Interviewer: The target is a CIP111-like protein from Pentapetalae, possibly a single domain of it: MASRASVELHTLIYFRNQPIDTEARIVKIRSNGFIVFVPKYGIEGPVYLTTRAEKGSGEWRVDEQQQKIIKMDNNSLSYSVLQAVRIHMEVVERQPNRPKLQLTLIT

The starting binder is a nanobody, numbered sequentially like the target: QVQLQESGGGLVEAGGSLRLSCLGSGLTSSDFRRGWFRQAPGKEREFVASIFESIGDTNYADSVKGRFTISRDNAKNTVYLQMSSLKPEDTAVYYCAGGRGEDLDVWGQGTQVTVSS

Folding the sequences together gives this model.
Amino acid sequence: MASRASVELHTLIYFRNQPIDTEARIVKIRSNGFIVFVPKYGIEGPVYLTTRAEKGSGEWRVDEQQQKIIKMDNNSLSYSVLQAVRIHMEVVERQPNRPKLQLTLIT
Amino acid sequence: QVQLQESGGGLVEAGGSLRLSCLGSGLTSSDFRRGWFRQAPGKEREFVASIFESIGDTNYADSVKGRFTISRDNAKNTVYLQMSSLKPEDTAVYYCAGGRGEDLDVWGQGTQVTVSS
Repeated sequence: MASRASVELHTLIYFRNQPIDTEARIVKIRSNGFIVFVPKYGIEGPVYLTTRAEKGSGEWRVDEQQQKIIKMDNNSLSYSVLQAVRIHMEVVERQPNRPKLQLTLIT
Repeated sequence: QVQLQESGGGLVEAGGSLRLSCLGSGLTSSDFRRGWFRQAPGKEREFVASIFESIGDTNYADSVKGRFTISRDNAKNTVYLQMSSLKPEDTAVYYCAGGRGEDLDVWGQGTQVTVSS
């Protein structure tokens, strides 16, 4: 089985200039979003629901017992562990020579 | 590369209304978060409003809730900030910003809004 470094490099090469939308499942709730697993490619990664620039606004709360993240101003907007979501996968380079696979929630 | 261009700023009387526009170019999908920020002279830049375009999630600073509305027009790739019940303390340069991840890393040049008493 390939090492983690080898798998990460292979993933970046594969997705370079090939952004793709695909199905994923939420596997863990976090305070600022969640971790998803992408079965088609065997990839796990973070998805963010907030940015750091929104300090104290548009907050989400974590319900650990229900394993959900819920929008504080709109309780009908929530995401749960095991929920299927669609994500956009794209290689981005925010810092020079530091490409990363970015997973973004879509409809 | 994504570029953002603001428009619609100007001088308006207190109690008045103004609509700002943020035109995006170079966007390849609707999964781009955009927001408005403002900076008054001698003050730190502060968050005003944001929209997560993919899921339609909107957020507002407490100081503008009930007075400002953020929205988007997918056909024109434009995000709007409708400002109502304007106050002199809303006077600032308003910036549009956007990004896909944890940070907003694309910024416009800003548009001046001046609210006279």

Designer: All structures and effects here are computed, and none has been confirmed by experiment.

Interviewer: What does F32W do in the binder's CDR1?

Designer: It is predicted to improve binding and becomes the baseline. Neither Phe32 nor Trp32 holds a steady target contact at this stage, so the benefit may be indirect. Elsewhere, binder Phe52 moves from target Leu49 to Leu105, and binder Arg100 gains a hydrogen bond to target His88, while binder Glu102 loses one to target Asn32.

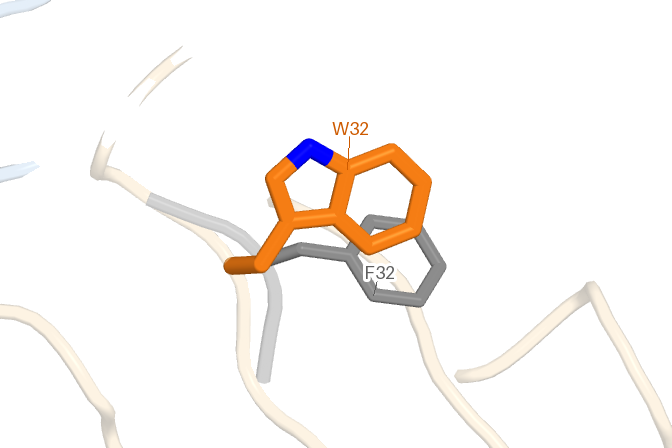
F32W is shown with no target residue near enough to draw; in close-ups, old side chains are gray, new ones orange and target residues blue. Only one of the repeated predictions is pictured each time, with dashes for its possible hydrogen bonds; only those that persist from model to model count as bonds in the text.

Interviewer: And I55Q, in CDR2?

Designer: The modelled interaction gets weaker, so Ile55 stays. The isoleucine rests against target Leu105, whereas glutamine hydrogen-bonds to target Tyr79. Burying a hydrophobic side chain is probably worth more here than a polar contact that competes with water.

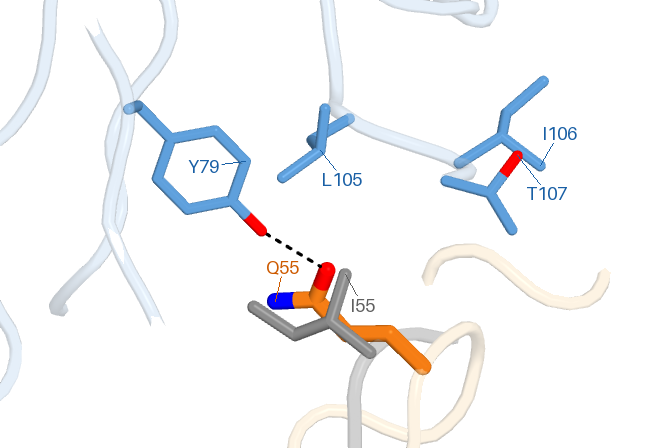
I55Q is shown with target Tyr79, Leu105, Ile106 and Thr107.

Interviewer: How does F52H fare in the same loop?

Designer: It ranks higher and is carried forward. Phe52 only leans on target Leu105, but histidine keeps a flat ring while hydrogen-bonding to that residue's backbone. Binder Ser54 also gains hydrogen bonds to target Thr107, though it stops touching Ile106. This stretch of target strand seems to offer backbone groups that a polar ring can use.

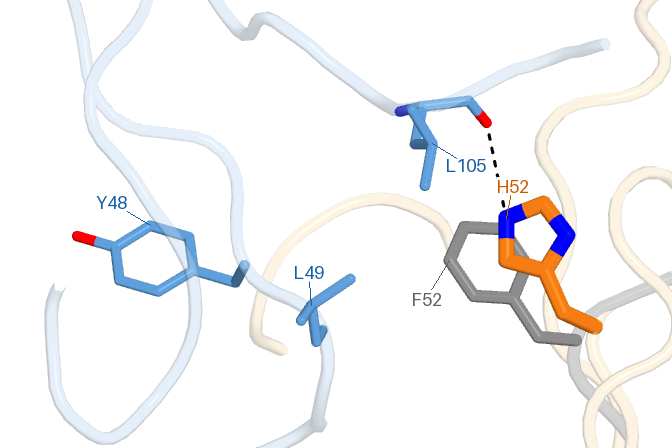
F52H is shown with target Tyr48, Leu49 and Leu105.

Interviewer: What about S50F/G101M/L104T/D105E, spanning CDR2 and CDR3?

Designer: That variant is far less likely to bind, by the model, and is dropped. It cannot be placed reliably, so only the old contacts offer clues. Binder Ser50 hydrogen-bonds to target Glu54, which phenylalanine cannot do, and binder Leu104 lies against target Thr51 and Ala53. Binder Gly101 and Asp105 only graze the target. The loss cannot be assigned to any one substitution.

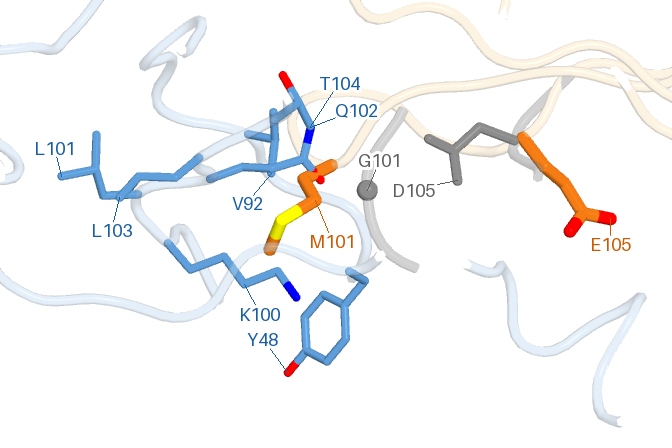
G101M and D105E are laid onto the earlier pose, with target residues including Tyr48, Val92, Gln102 and Thr104.

Interviewer: What happens with S54Y/D57N/N59I/R100K?

Designer: It underperforms badly in silico, with no trustworthy pose, and the baseline stands. In that baseline, binder Ser54 hydrogen-bonds to target Thr107, and binder Asn59 to target Glu54 and Lys71. Binder Asp57 and Arg100 form salt bridges with target Lys71 and Glu90, respectively. Disturbing so much polar pairing at once may be the trouble, but the individual effects are unknown.

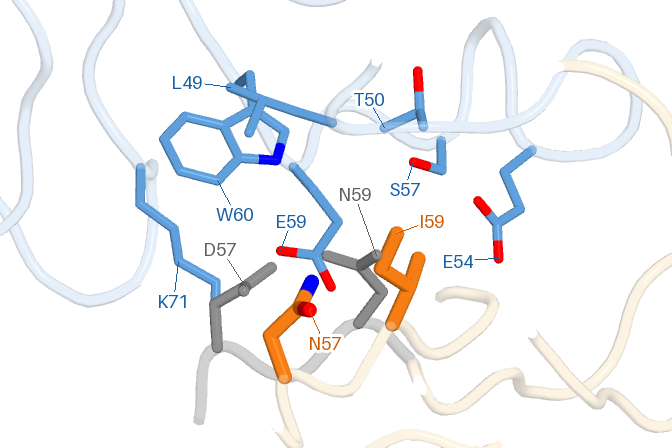
N59I and D57N are shown with target residues including Glu54, Ser57, Glu59 and Lys71.

Interviewer: Back in CDR1, what does S30G do?

Designer: It is predicted to impair binding, so Ser30 remains. The serine just brushes target Ile106, and glycine has no lasting contact. So small a difference does not explain the result well.

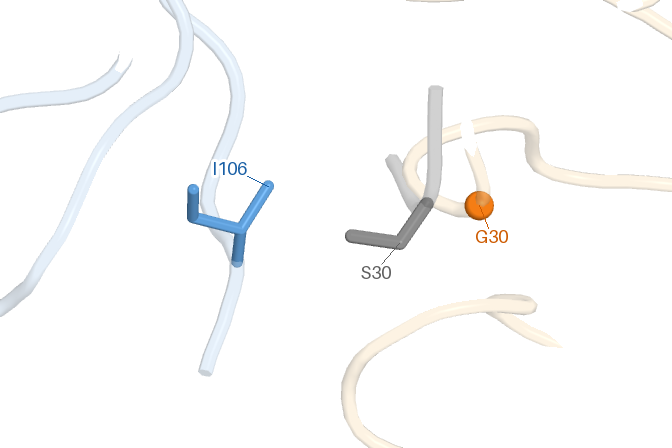
S30G is shown with target Ile106.

Interviewer: And S30G/R34M/S54T/D57A together?

Designer: The modelled interaction gets stronger, and all four enter the baseline. Binder Thr54 trades serine's hydrogen bonds for packing against target Ile106 and Thr107, plausibly helped by its extra methyl group. Binder Ala57 gives up the salt bridge to target Lys71 but still touches it. In CDR1, Gly30 skims the target, position 34 has no steady contact before or after, and Asp31 now pairs its backbone with that of target Leu105. Since S30G alone ranks lower, either the other substitutions outweigh it or its effect depends on them.

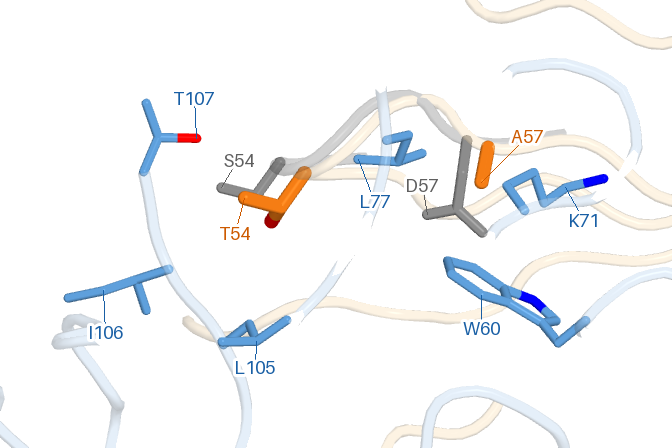
D57A and S54T are shown with target Trp60, Lys71, Leu77, Leu105, Ile106 and Thr107.

Interviewer: Where does S29R/G30N/A57G/D103E land?

Designer: It ranks lower and is set aside. Binder Arg29 adds a salt bridge to target Asp21, and binder Glu103 keeps aspartate's bridge to target Arg52 while also reaching Arg94. However, binder Asn30 and Gly57 make no steady contact, and binder Asp31 loses its backbone pairing with target Leu105. Those losses may outweigh the additions, though no substitution is isolated.

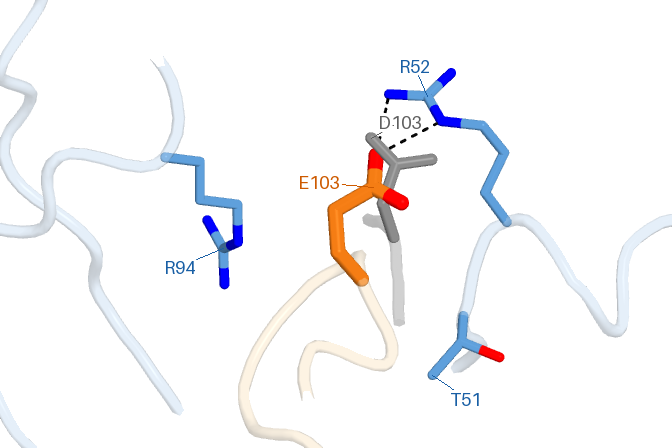
D103E is shown with target Thr51, Arg52 and Arg94.

Interviewer: What is the effect of L104A, in CDR3?

Designer: It is predicted to impair binding severely, so Leu104 is kept. The leucine covers target Thr51 and Ala53. Alanine loses both contacts and makes a backbone hydrogen bond to target Arg94, while binder Asp105 stops packing against that arginine. I infer that leucine's nonpolar bulk seats CDR3 against this target loop, and a methyl group is too short for the job.

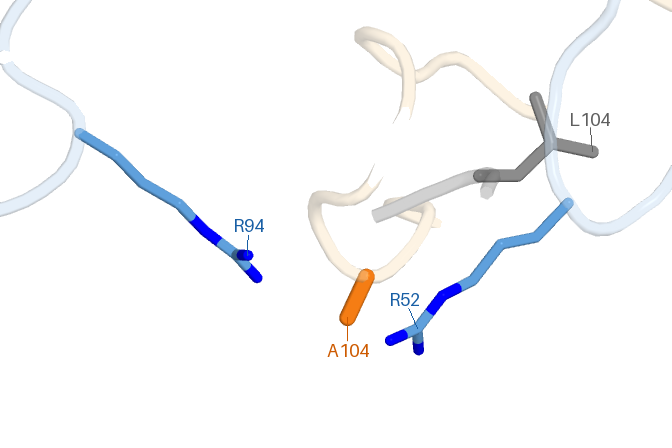
L104A is shown with the old binder laid onto the new pose, beside target Arg52 and Arg94.

Interviewer: How about S50T, in CDR2?

Designer: Predicted binding is essentially unchanged, and the baseline keeps serine. Both side chains hydrogen-bond to target Glu54, with threonine adding some packing against it. The shared hydroxyl appears to be what counts.

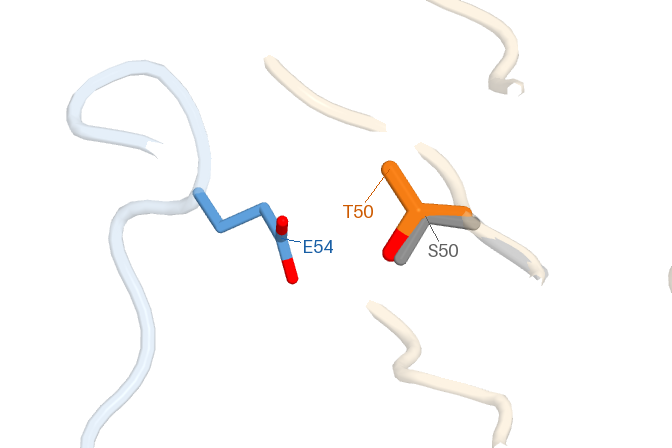
S50T is shown with target Glu54.

Interviewer: What comes of G30F, in CDR1?

Designer: The modelled interaction gets much weaker, and Gly30 stays. Glycine lies lightly along target His88 and Thr104 through Ile106, but phenylalanine finds no steady partner. Its binder neighbours suffer too: Ser29 leaves target His88, and Asp31 loses its backbone bond and packing with target Leu105. The large ring may keep the loop from lying close to that strand.

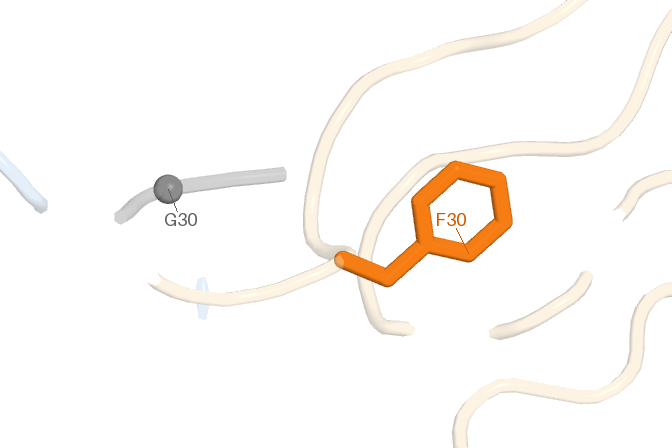
G30F is shown with the old binder laid onto the new pose and no target residue near enough to draw.

Interviewer: And next door, D31I?

Designer: This outperforms the baseline in silico and replaces it. Asp31's backbone bond and packing with target Leu105 disappear, and Ile31 makes no steady contact of its own. The pose shifts, however: binder Ser29 now hydrogen-bonds to target Glu90, and the backbone of binder Gly30 to target Glu90 and Gln102. The gain probably comes from this new seating. Removing a negative charge may also ease the loop's approach to Glu90.

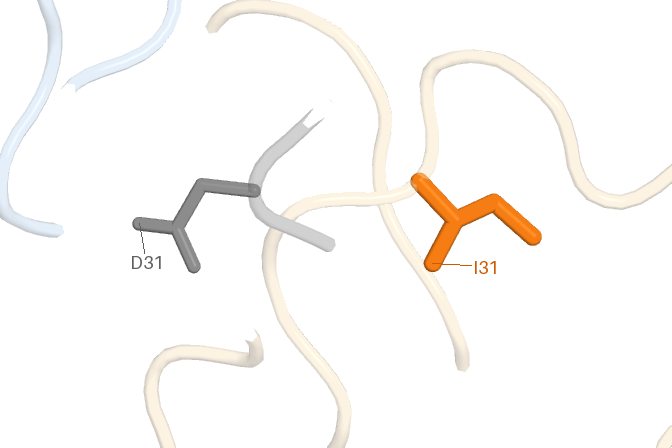
D31I is shown with the old binder laid onto the new pose and no target residue near enough to draw.

Interviewer: What does the model make of S29D/S50F/G101N/E102Q?

Designer: It ranks far lower, has no dependable pose and is discarded. Binder Asp29 would bring a negative charge to target Glu90, and Phe50 lacks the hydroxyl for target Glu54. Binder Gly101, whose backbone bonds to target Gln102, gains a side chain, and binder position 102 loses the charge that pairs with target Arg52. Any of these could contribute. S50F appears in two variants that lose their pose, but never alone.

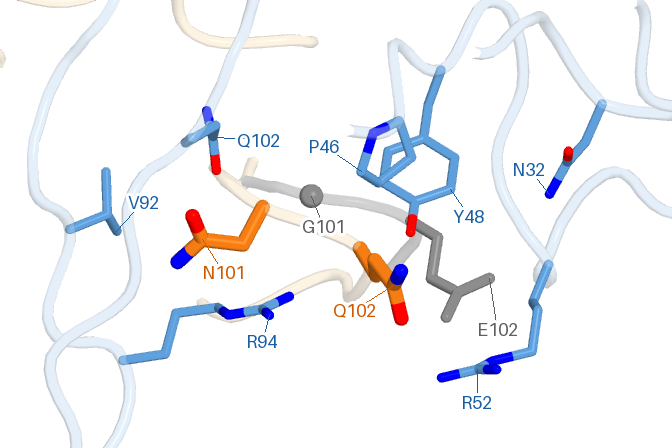
E102Q and G101N are laid onto the earlier pose, with target residues including Tyr48, Arg52, Arg94 and Gln102.

Interviewer: What does S29N do in CDR1?

Designer: It ranks about level with the baseline, which retains Ser29. Asparagine preserves the hydrogen bond to target Glu90 and also packs against it. Either small, neutral donor seems to suit that carboxylate.

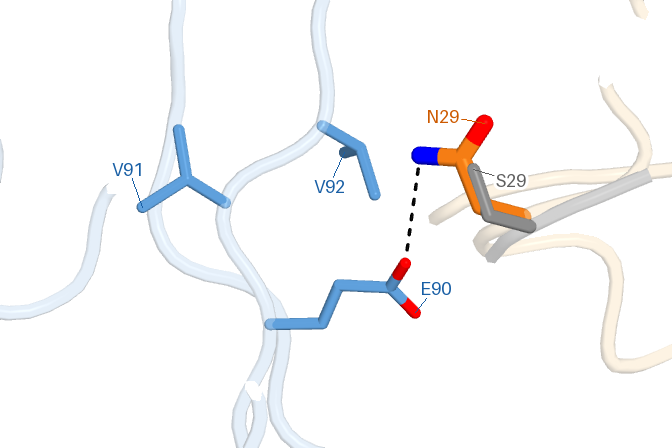
S29N is shown with target Glu90, Val91 and Val92.

Interviewer: And D103R, in CDR3?

Designer: By the model, the variant is much less likely to bind, so Asp103 stays. The aspartate forms a salt bridge with target Arg52, whereas arginine puts a positive charge near both Arg52 and Arg94. Repulsion is the likely cause. The effect reaches CDR1, where binder Ser29 and Gly30 lose their hydrogen bonds to target Glu90.

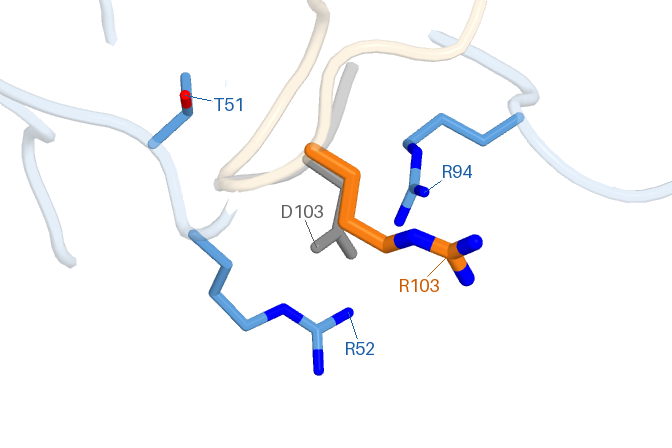
D103R is shown with target Thr51, Arg52 and Arg94.

Interviewer: What about E102H, beside it?

Designer: The predicted interaction weakens sharply, and Glu102 is retained. Histidine still packs against target Tyr48 and Arg52, keeps the backbone bond with Arg52 and adds a hydrogen bond to target Asn32. But the salt bridge to Arg52 is gone, as are CDR1's bonds to target Glu90 and Gln102. That suggests the negative charge matters beyond simply filling the space.

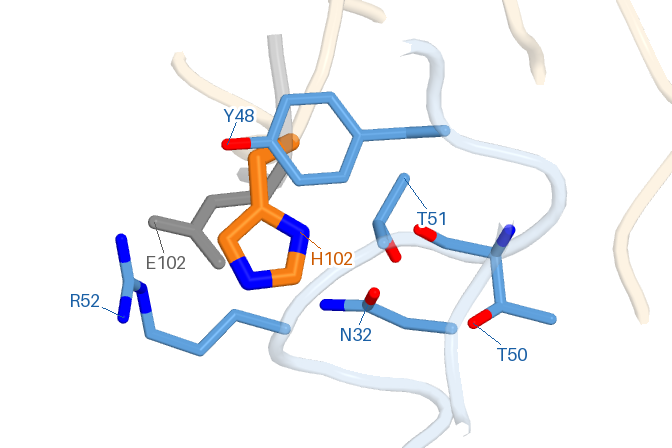
E102H is shown with target Asn32, Tyr48, Thr50, Thr51 and Arg52.

Interviewer: Which design is best overall?

Designer: The one carrying S30G/D31I/F32W/R34M/F52H/S54T/D57A. It ranks far above the start, and its predicted interface is confident. Its sequence is: QVQLQESGGGLVEAGGSLRLSCLGSGLTSGIWRMGWFRQAPGKEREFVASIHETIGATNYADSVKGRFTISRDNAKNTVYLQMSSLKPEDTAVYYCAGGRGEDLDVWGQGTQVTVSS

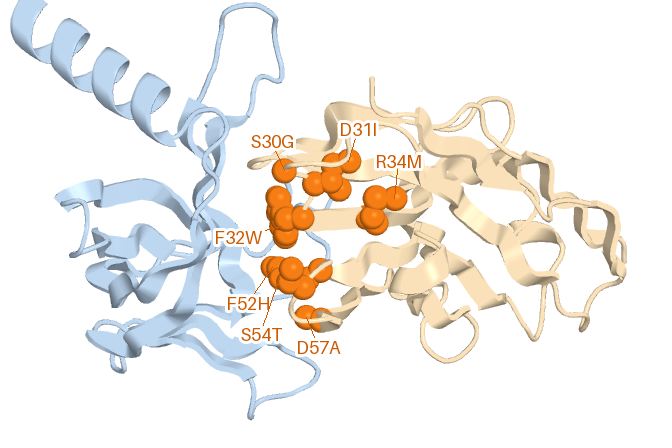
The whole final complex is shown with the target pale blue, the binder pale orange and the side chains that differ from the start as orange spheres.

Interviewer: So what does this target want from a binder?

Designer: The predictions favor acidic residues at binder positions 102 and 103, facing target Arg52, and a substantial hydrophobic side chain such as Leu104 over target Thr51 and Ala53. Framework Phe37 and Phe47 pack against that same target loop.

In CDR2, they favor a small hydroxyl at position 50 for target Glu54, with His52, Thr54 and a hydrophobic Ile55 along target Leu105 and Ile106. In CDR1, they favor a small neutral donor at 29 for target Glu90, and isoleucine over aspartate at 31. Gly30 fits the final pose, although it does not help when introduced alone. Binder Trp32 ends up against target Tyr48 through Thr51 and Thr104, while binder Arg33 forms salt bridges with target Glu54 and Glu59.

The changes to avoid, on these predictions, are removing or reversing the negative charge near target Arg52, trimming binder Leu104 to alanine, placing a bulky ring at binder position 30, and trading Ile55's packing for a polar contact.